# Design review: an antibody Fv against ribosomal protein uL24

The target is large ribosomal subunit protein uL24 from Mycoplasmatota.

Target sequence: MQRIKKGDKVVIIAGKHKQKTGIVLQVFVKEQRAIVEGINMVKRHTKENAQNQKGGIIEKEAPIHLSNLALLDHKAKDVRPVKVKYGTDPKTNKKVRLSRKTNNLVGGQ

Starting Fv, numbered sequentially along each chain: VH: QVQLVESGGGLVKPGGSLRLSCAASGFTFSDVYMSWVRQAPGKGLEWVGRIYTKSVGGTTDYAAPVKGRFTFSRDDSKNTLYLQMSSLKTEDTALYYCTTVPRRGRIRGDLRQYWGQGTLVTVSS VL: DIQMTQSPSSLSASVGDRVTITCRASQSISDDVNWYQQKPGKAPKFLIYAASNLAGGVPSRFRGSGSGTDFTLTISSLQPEDFATYYCQQHFTLPYTFGQGTKVEIK

The predicted pose of the binder on its target:
């Protein structure tokens, strides 16, 4: 099971974005990187092209290495990284990720 | 062209419940994160929470004073955001605004955030 | 929670004046500050994002600046329609707290 998945709520634990929170938009498994909404924004100049696309400055999220991310316990009061364990949801019989401290579901589920 | 219209506010006793609605038009509602912000009479703005799109799980974040008592939901087929409030307290008395949550990734100077005009919730004995 | 402290709480100024409002965060928040304008009886209006970027449709007389803990909203030439209360908001970490507001009154 991948530790961090699309839709997970995460906190940045290292680097210039430390303490920012966001939701995972995409995971690049081979690179071990993810796109997190609104985090690691970069600017690109675009030129007008034949496909009727405007030129200008675009801001997009650049990938962040997964080692800089931790899951959030969405029921906890504090924005803090959690250590995880795995359980099974008895209603769906699906494997789920749980906080070791609170036994709450973690990430986006 | 973009319009957000809140409804469902009113007078309620402490411990009571209310459900607020926010009807949206003029944009693709299913693509947009939504938020509630409240303002007590004569006071400043207070962030209540946010709901993501269903495409990223439809998850929610809440401010501590409302966590466990307020639940956000969205019905993309009706272009409507909901706020279910329970166990209401007098300190929940406020004008409740629904808002879009802007996402960067557009040409600079084009980013916009839309607000409704609010619906008043009064929690009083 | 990150506290956002605005200064001053209120001010009076004449049309054409340069007005400066400050916002201080209780910790470093990079440039993750939004600014809002709220006229009496109206919903807030989105002015500035990421400390210094004008939102769509906002007049160029508005300018945001700052990074870290200290942020400034400046109106270069106050207009009658700028009578309002202004709020900063941090967007760095949950919960996304607002400042207490600065009321701008026009003489």
């Amino acid at each position: 099971m991948q530790r961090i998945k699309k839709g997970d709520k995460v906190v940045i634990i290292a680097g210039k974005h430390k303490q920012k929170t966001g939701i995972v938009l995409q995971v690049f498994v081979k690179e071990q990187r993810a796109i997190v909404e609104g985090i690691n924004m970069v600017k690109r100049h675009t030129k007008e092209n034949a496909q009727n696309q405007k030129g200008g400055i675009i801001e997009k999220e650049a990938p962040i290495h997964l080692s800089n991310l931790a899951l959030l316990d969405h029921k906890a009061k504090d924005v803090r990284p959690v250590k995880v364990k795995y359980g099974t949801d008895p209603k769906t019989n699906k494997k789920v990720r749980l906080s070791r401290k609170t036994n709450n579901l973690v990430g986006g589920q | 062209q973009v319009q957000l219209v809140e409804s469902g506010g009113g007078l309620v006793k402490p411990g009571g419940s209310l459900r607020l609605s926010c009807a949206a038009s003029g944009f693709t509602f299913s693509d947009v994160y939504m938020s509630w912000v409240r303002q007590a009479p004569g006071k400043g703005l207070e962030w209540v929470g946010r709901i993501y799109t269903k495409s990223v799980g439809g998850t929610t974040d809440y401010a501590a004073p409302v966590k466990g008592r307020f639940t956000f939901s969205r019905d993309d087929s009706k272009n409507t955001l909901y706020l279910q409030m329970s166990s209401l307290k007098t300190e929940d008395t406020a004008l409740y605004y629904c808002t879009t949550v802007p996402r960067r990734g557009r040409i600079r100077g084009d980013l916009r955030q839309y607000w409704g005009q609010g619906t008043l919730v009064t929690v009083s004995s | 929670d990150i506290q956002m402290t605005q200064s001053p709480s209120s001010l009076s100024a004449s049309v054409g004046d340069r007005v400066t409002i400050t916002c201080r965060a209780s910790q470093s928040i990079s440039d993750d500050v939004n600014w809002y304008q709220q006229k009496p009886g109206k919903a807030p209006k989105f002015l500035i994002y990421a400390a210094s970027n004008l939102a769509g449709g906002v007049p160029s007389r508005f300018r945001g600046s700052g990074s870290g803990t200290d942020f400034t909203l400046t109106i270069s030439s106050l207009q009658p329609e700028d009578f309002a209360t202004y709020y900063c908001q941090q967007h760095f970490t949950l919960p996304y707290t607002f400042g207490q507001g600065t009321k701008v009154e026009i003489k």

All structures here are computer models, and every effect on binding is predicted from them rather than measured.

## CDR-L1 and target Q19 and K20

The first candidate is L:S30D (L: marks the light chain, H: the heavy chain, and target residues have no prefix). The serine has no consistent target contact. The ranking is essentially unchanged, so the starting design remains the reference, meaning the best so far. The aspartate forms a salt bridge with K20, perhaps adding little because L:D32 already pairs with that lysine.

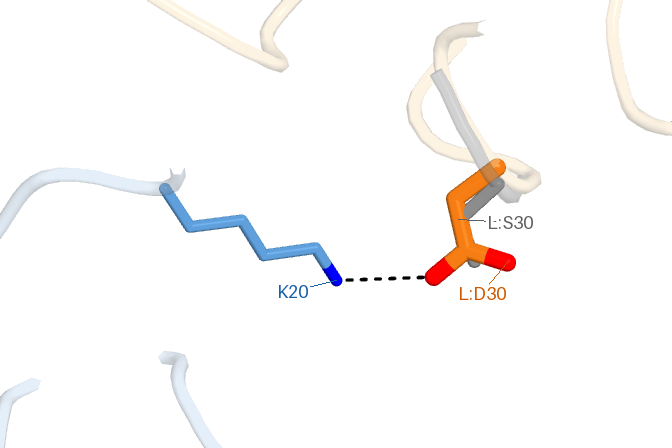
L:S30D beside target K20, with the old side chain gray, the new one orange and the target blue. Dashes in these pictures mark polar contacts in a single prediction; only those that persist from model to model count as bonds in the text.

L:D32M replaces that existing partner of K20. It is computed to be unfavorable, and the model cannot place the Fv reliably. Methionine is uncharged, so losing the salt bridge is the likely cause.

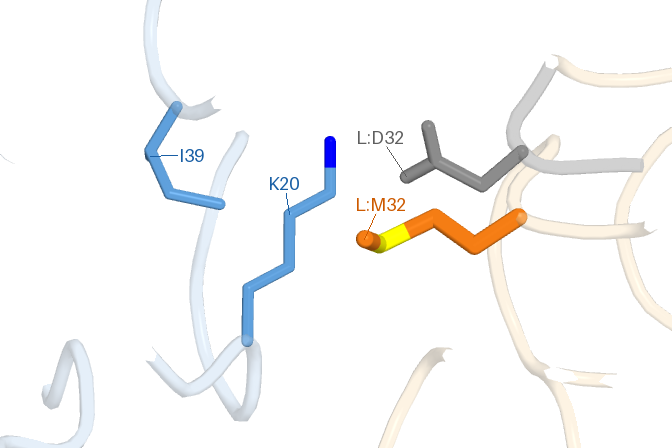
L:D32M with target K20 and I39.

L:Q27L exchanges a glutamine that hydrogen bonds to Q19. It ranks level with the reference and is not kept. Leucine only grazes Q19, but a backbone hydrogen bond appears between L:F92 and T21, possibly offsetting the loss.

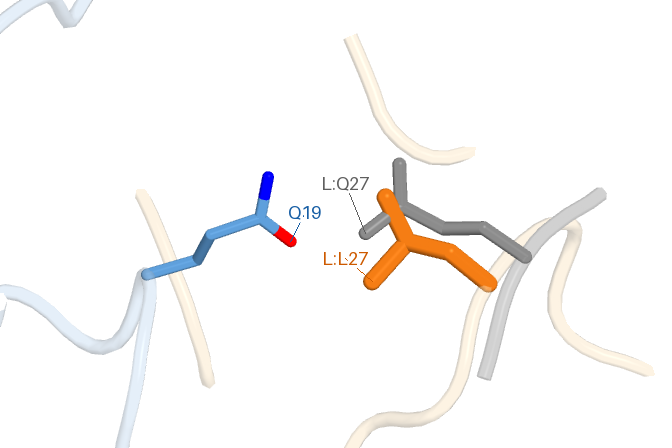
L:Q27L with target Q19.

## The heavy-chain loops and CDR-L2

H:Y33W enlarges a CDR-H1 ring that rests against E37. This candidate ranks better and becomes the reference. Tryptophan covers L25 as well as E37. Nearby, E37 gains a salt bridge from H:R50 and a hydrogen bond from H:Y52, while the H:S55 backbone bonds to K6. The broader ring probably buries more nonpolar surface and helps seat its neighbors.

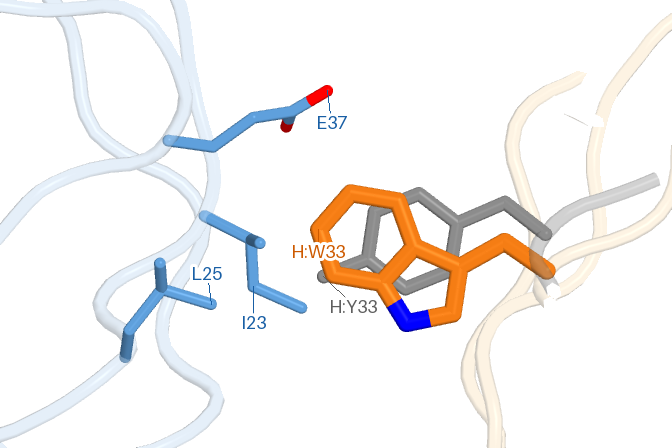
H:Y33W with target I23, L25 and E37.

In CDR-H3, H:R108W replaces an arginine that lies against I57 and forms a salt bridge with E59, but also sits near the positive K43. The result is computed to be neutral, and arginine stays. Tryptophan contacts K43, I57 and E59 and preserves a backbone hydrogen bond to I57. Relief from repulsion may balance the lost salt bridge.

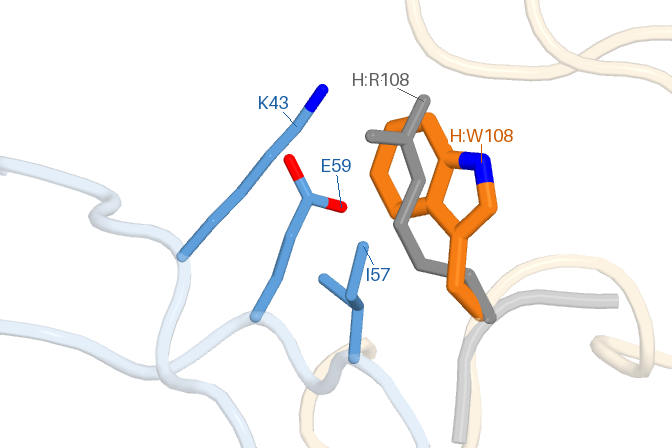
H:R108W with target K43, I57 and E59.

H:T59L+H:R106Y+H:R108K alters the same arginine, along with H:T59, which touches G108, and H:R106, which skims I57 through E59. The combination ranks far worse. Leucine still meets G108, but the tyrosine and lysine make only glancing contacts. The Fv shifts, losing the H:Y52 bond to E37 and the H:I107 contact with I58. A loosened CDR-H3 could be responsible, though no single replacement can be blamed.

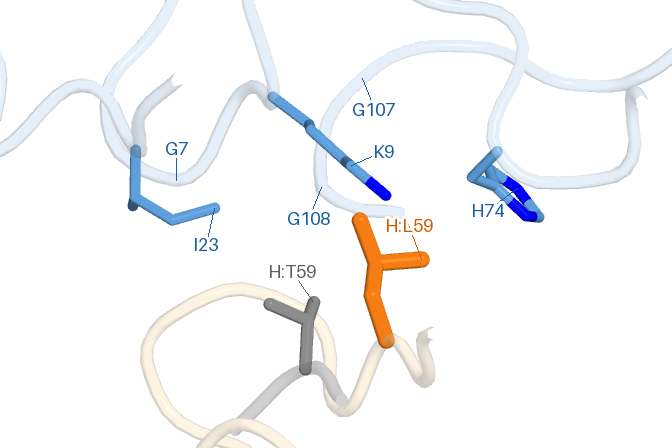
H:T59L with target residues including K9, H74 and G108.

L:N53R puts a positive charge at a CDR-L2 position with no regular target partner. It ranks about the same and is set aside. The arginine pairs with E59 but approaches K43, and H:R108 loses its packing against E59, so gains and costs plausibly cancel.

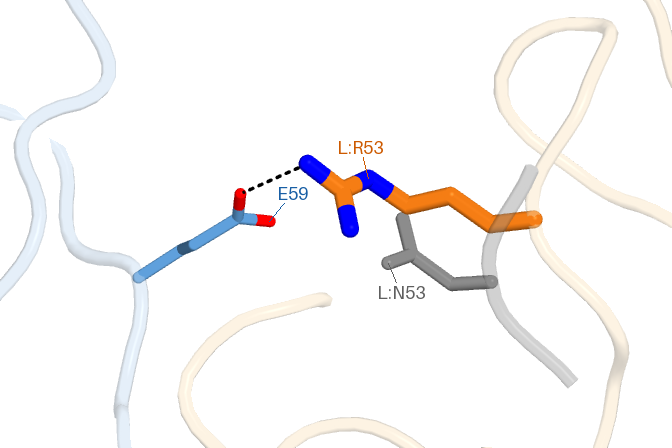
L:N53R with target E59.

H:W33H+H:Y52F+H:R103P changes the tryptophan over L25 and E37, the tyrosine that touches I23 and bonds to E37, and an arginine that brushes L25. It is computed to be strongly unfavorable. No dependable binding geometry emerges, so contacts cannot explain the result. A smaller ring, a missing hydroxyl and a proline-constrained loop could each contribute.

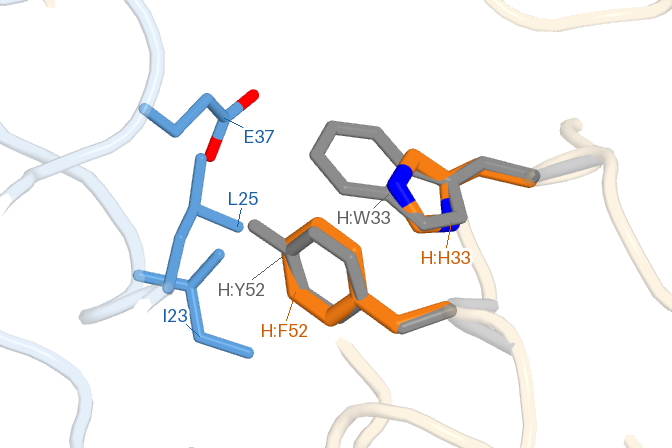
H:W33H+H:Y52F laid onto the earlier design's pose, with target I23, L25 and E37.

## CDR-L3 and CDR-H2 around target K9, T21 and I23

L:L94E replaces a leucine in marginal contact with T21 and V79. It is computed to be favorable and joins H:Y33W in the reference. Glutamate forms a salt bridge with K9 and a hydrogen bond to T21, which likely improves on the loosely seated leucine. The surroundings also rearrange: H:Y52 meets K9 and H:T59 meets H74, while H:R50 leaves E37 and sits near the like-charged K9. The H:T60 backbone bond to K9 and the H:I107 contact with I58 disappear.

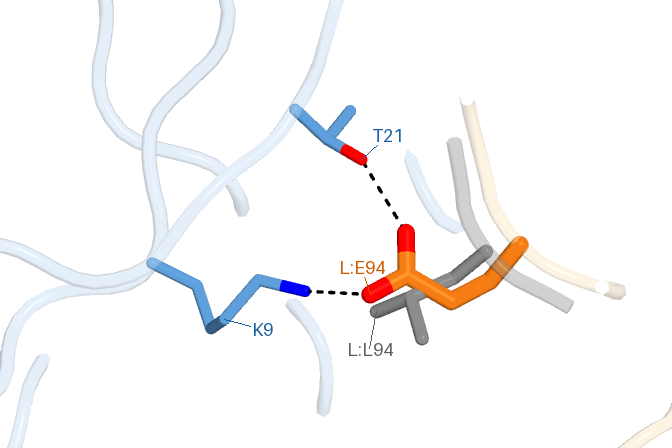
L:L94E with target K9 and T21.

Next comes H:Y52F+H:S55R+L:F92L. The tyrosine contacts K9 and I23 and bonds to E37, the serine grazes K6, and the phenylalanine lies across Q19 and K20 with its backbone bonded to T21. This candidate ranks far worse, and its placement on the target is uncertain. H:Y52F has now appeared in two strongly unfavorable combinations, which suggests that the hydroxyl matters without isolating its effect.

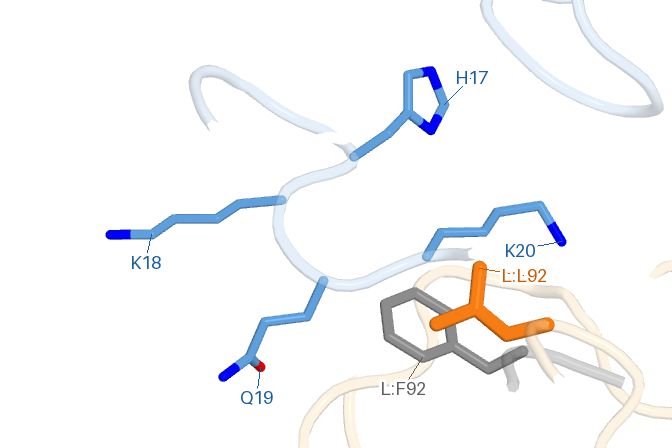
L:F92L laid onto the earlier design's pose, with target H17, K18, Q19 and K20.

L:P95Y replaces a proline that makes no lasting contact with the target. It ranks worse. Tyrosine scarcely reaches H74, and although H:R108 gains contact with I58, the bonds from L:Q27 to Q19 and L:F92 to T21 are lost. With these neighbors, removing proline may disturb the loop without giving the new ring a useful seat.

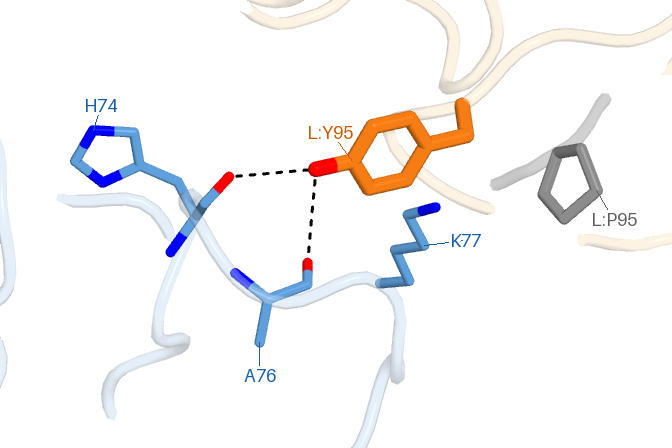
L:P95Y with target H74, A76 and K77.

H:V56S puts a small polar residue where valine leans on I23. The computed effect is strongly unfavorable, and the model finds no convincing arrangement of the complex. Because the replacement is made alone, it points to a need for nonpolar contact with I23.

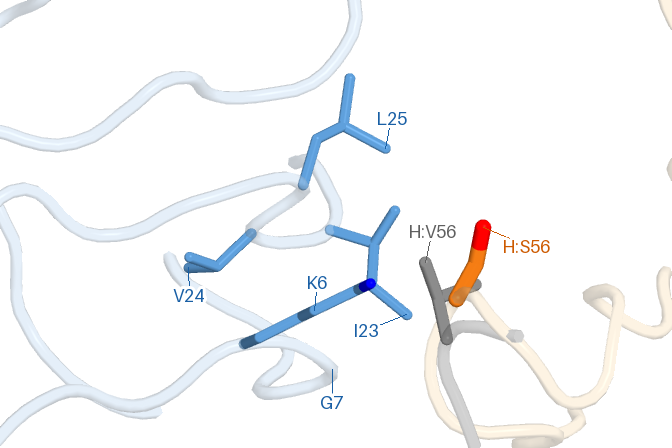
H:V56S laid onto the earlier design's pose, with target residues including K6, I23 and L25.

L:H91D+L:E94L+L:P95Y changes a histidine whose backbone bonds to K20, reverts the glutamate that engages K9 and T21, and again replaces the noncontacting proline. The candidate ranks better, and the whole set enters the reference. The aspartate has no persistent target contact. Leucine now nestles against K9, T21 and G22 with a backbone bond to T21, and tyrosine rests on V79. H:T60 regains its bond to K9 and H:R50 no longer crowds that lysine, though the H:Y52 contact with K9 and the H:T59 contact with H74 lapse.

L:P95Y alone ranks worse, and leucine earlier trails glutamate, so these residues appear to depend on one another, perhaps through a change in loop shape.

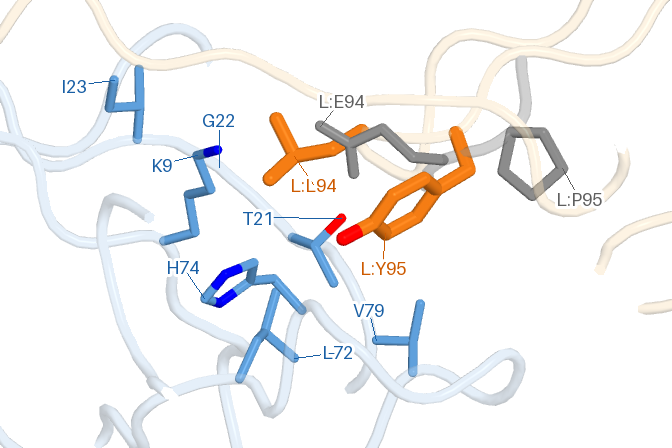
L:E94L+L:P95Y, with the old binder laid onto the new pose, near target K9, T21, G22 and V79.

H:V56I slightly enlarges the side chain touching I23. It is computed to be neutral, so valine stays. Isoleucine keeps I23 and also reaches K6 and L25, suggesting that valine already supplies the nonpolar contact that matters.

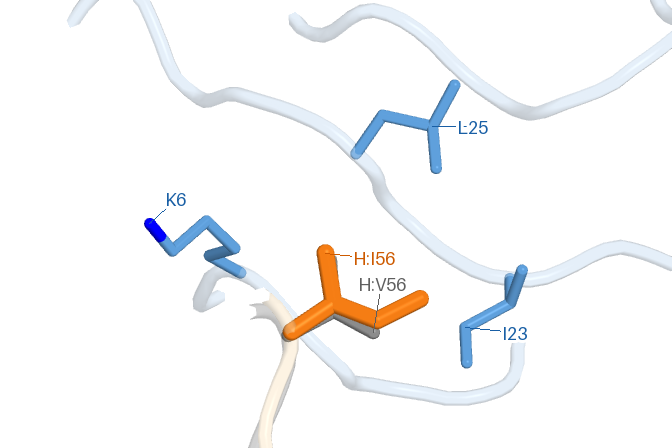
H:V56I with target K6, I23 and L25.

## Around the acidic target residues E37, E59 and E61

H:W33R+H:I107L+L:T93D replaces the tryptophan now spanning I23, L25 and E37, an isoleucine against E59, and a threonine that brushes T21. It ranks worse. Arginine forms a salt bridge with E37 but leaves I23 and L25, leucine only skims E59, and aspartate contacts T21. H:T59 gains contact with K9, but the salt bridges from H:R104 to E37 and H:R106 to E61 vanish, as does the L:F92 bond to T21. Lost nonpolar coverage is a plausible cause, although the replacements cannot be separated.

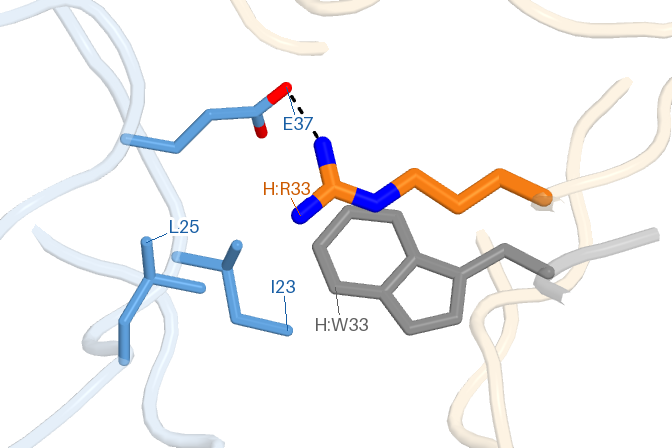
H:W33R with target I23, L25 and E37.

H:I107Q makes the side chain against E59 polar. The ranking hardly moves, and the reference stands. Glutamine touches E59 only lightly and H:R106 loses its salt bridge to E61, so neither interaction appears decisive.

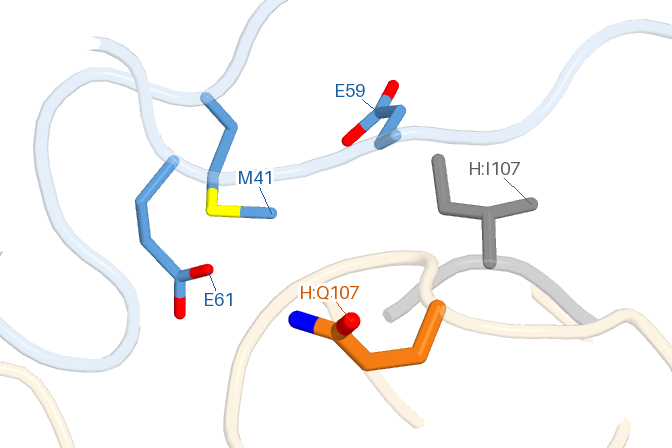
H:I107Q, with the old binder laid onto the new pose, near target M41, E59 and E61.

## The whole interface

The best design carries H:Y33W+L:H91D+L:P95Y, with the original leucine restored at L:94. It ranks far better than the start, and its interface is predicted with confidence.

Final Fv: VH: QVQLVESGGGLVKPGGSLRLSCAASGFTFSDVWMSWVRQAPGKGLEWVGRIYTKSVGGTTDYAAPVKGRFTFSRDDSKNTLYLQMSSLKTEDTALYYCTTVPRRGRIRGDLRQYWGQGTLVTVSS VL: DIQMTQSPSSLSASVGDRVTITCRASQSISDDVNWYQQKPGKAPKFLIYAASNLAGGVPSRFRGSGSGTDFTLTISSLQPEDFATYYCQQDFTLYYTFGQGTKVEIK

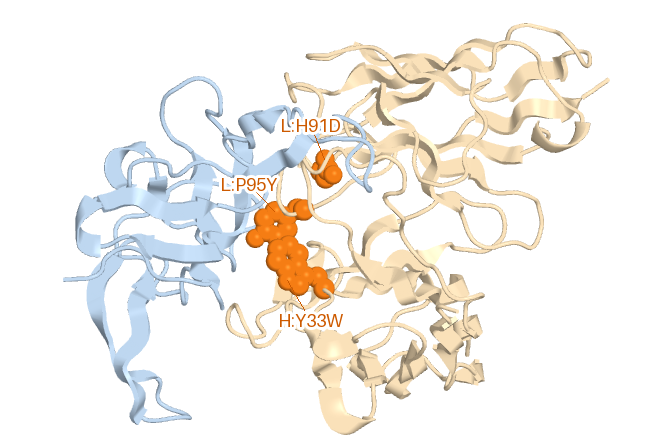
The final complex, with the target pale blue, the binder pale orange and side chains that differ from the start as orange spheres.

The predictions favor nonpolar coverage of target I23 and L25: tryptophan at H:33, valine or isoleucine at H:56, and probably tyrosine at H:52. They also favor acidic partners for the target's lysines, with L:D32 at K20 and, though never varied, H:D61 at K9. H:R104, likewise unvaried, engages E37 in the final model.

In CDR-L3, the preferred arrangement places L:F92 over Q19 and K20, L:L94 against K9, T21 and G22, and L:Y95 on V79, with backbone hydrogen bonds to T21. L:D91, L:L94 and L:Y95 are best treated as a set.

The predictions argue against serine at H:56, methionine in place of L:D32, tyrosine at L:95 alongside L:H91 and L:E94, and the tested combinations that remove H:W33 or H:Y52. New salt bridges from L:30 or L:53, and single replacements near target E59, bring no clear gain in predicted binding.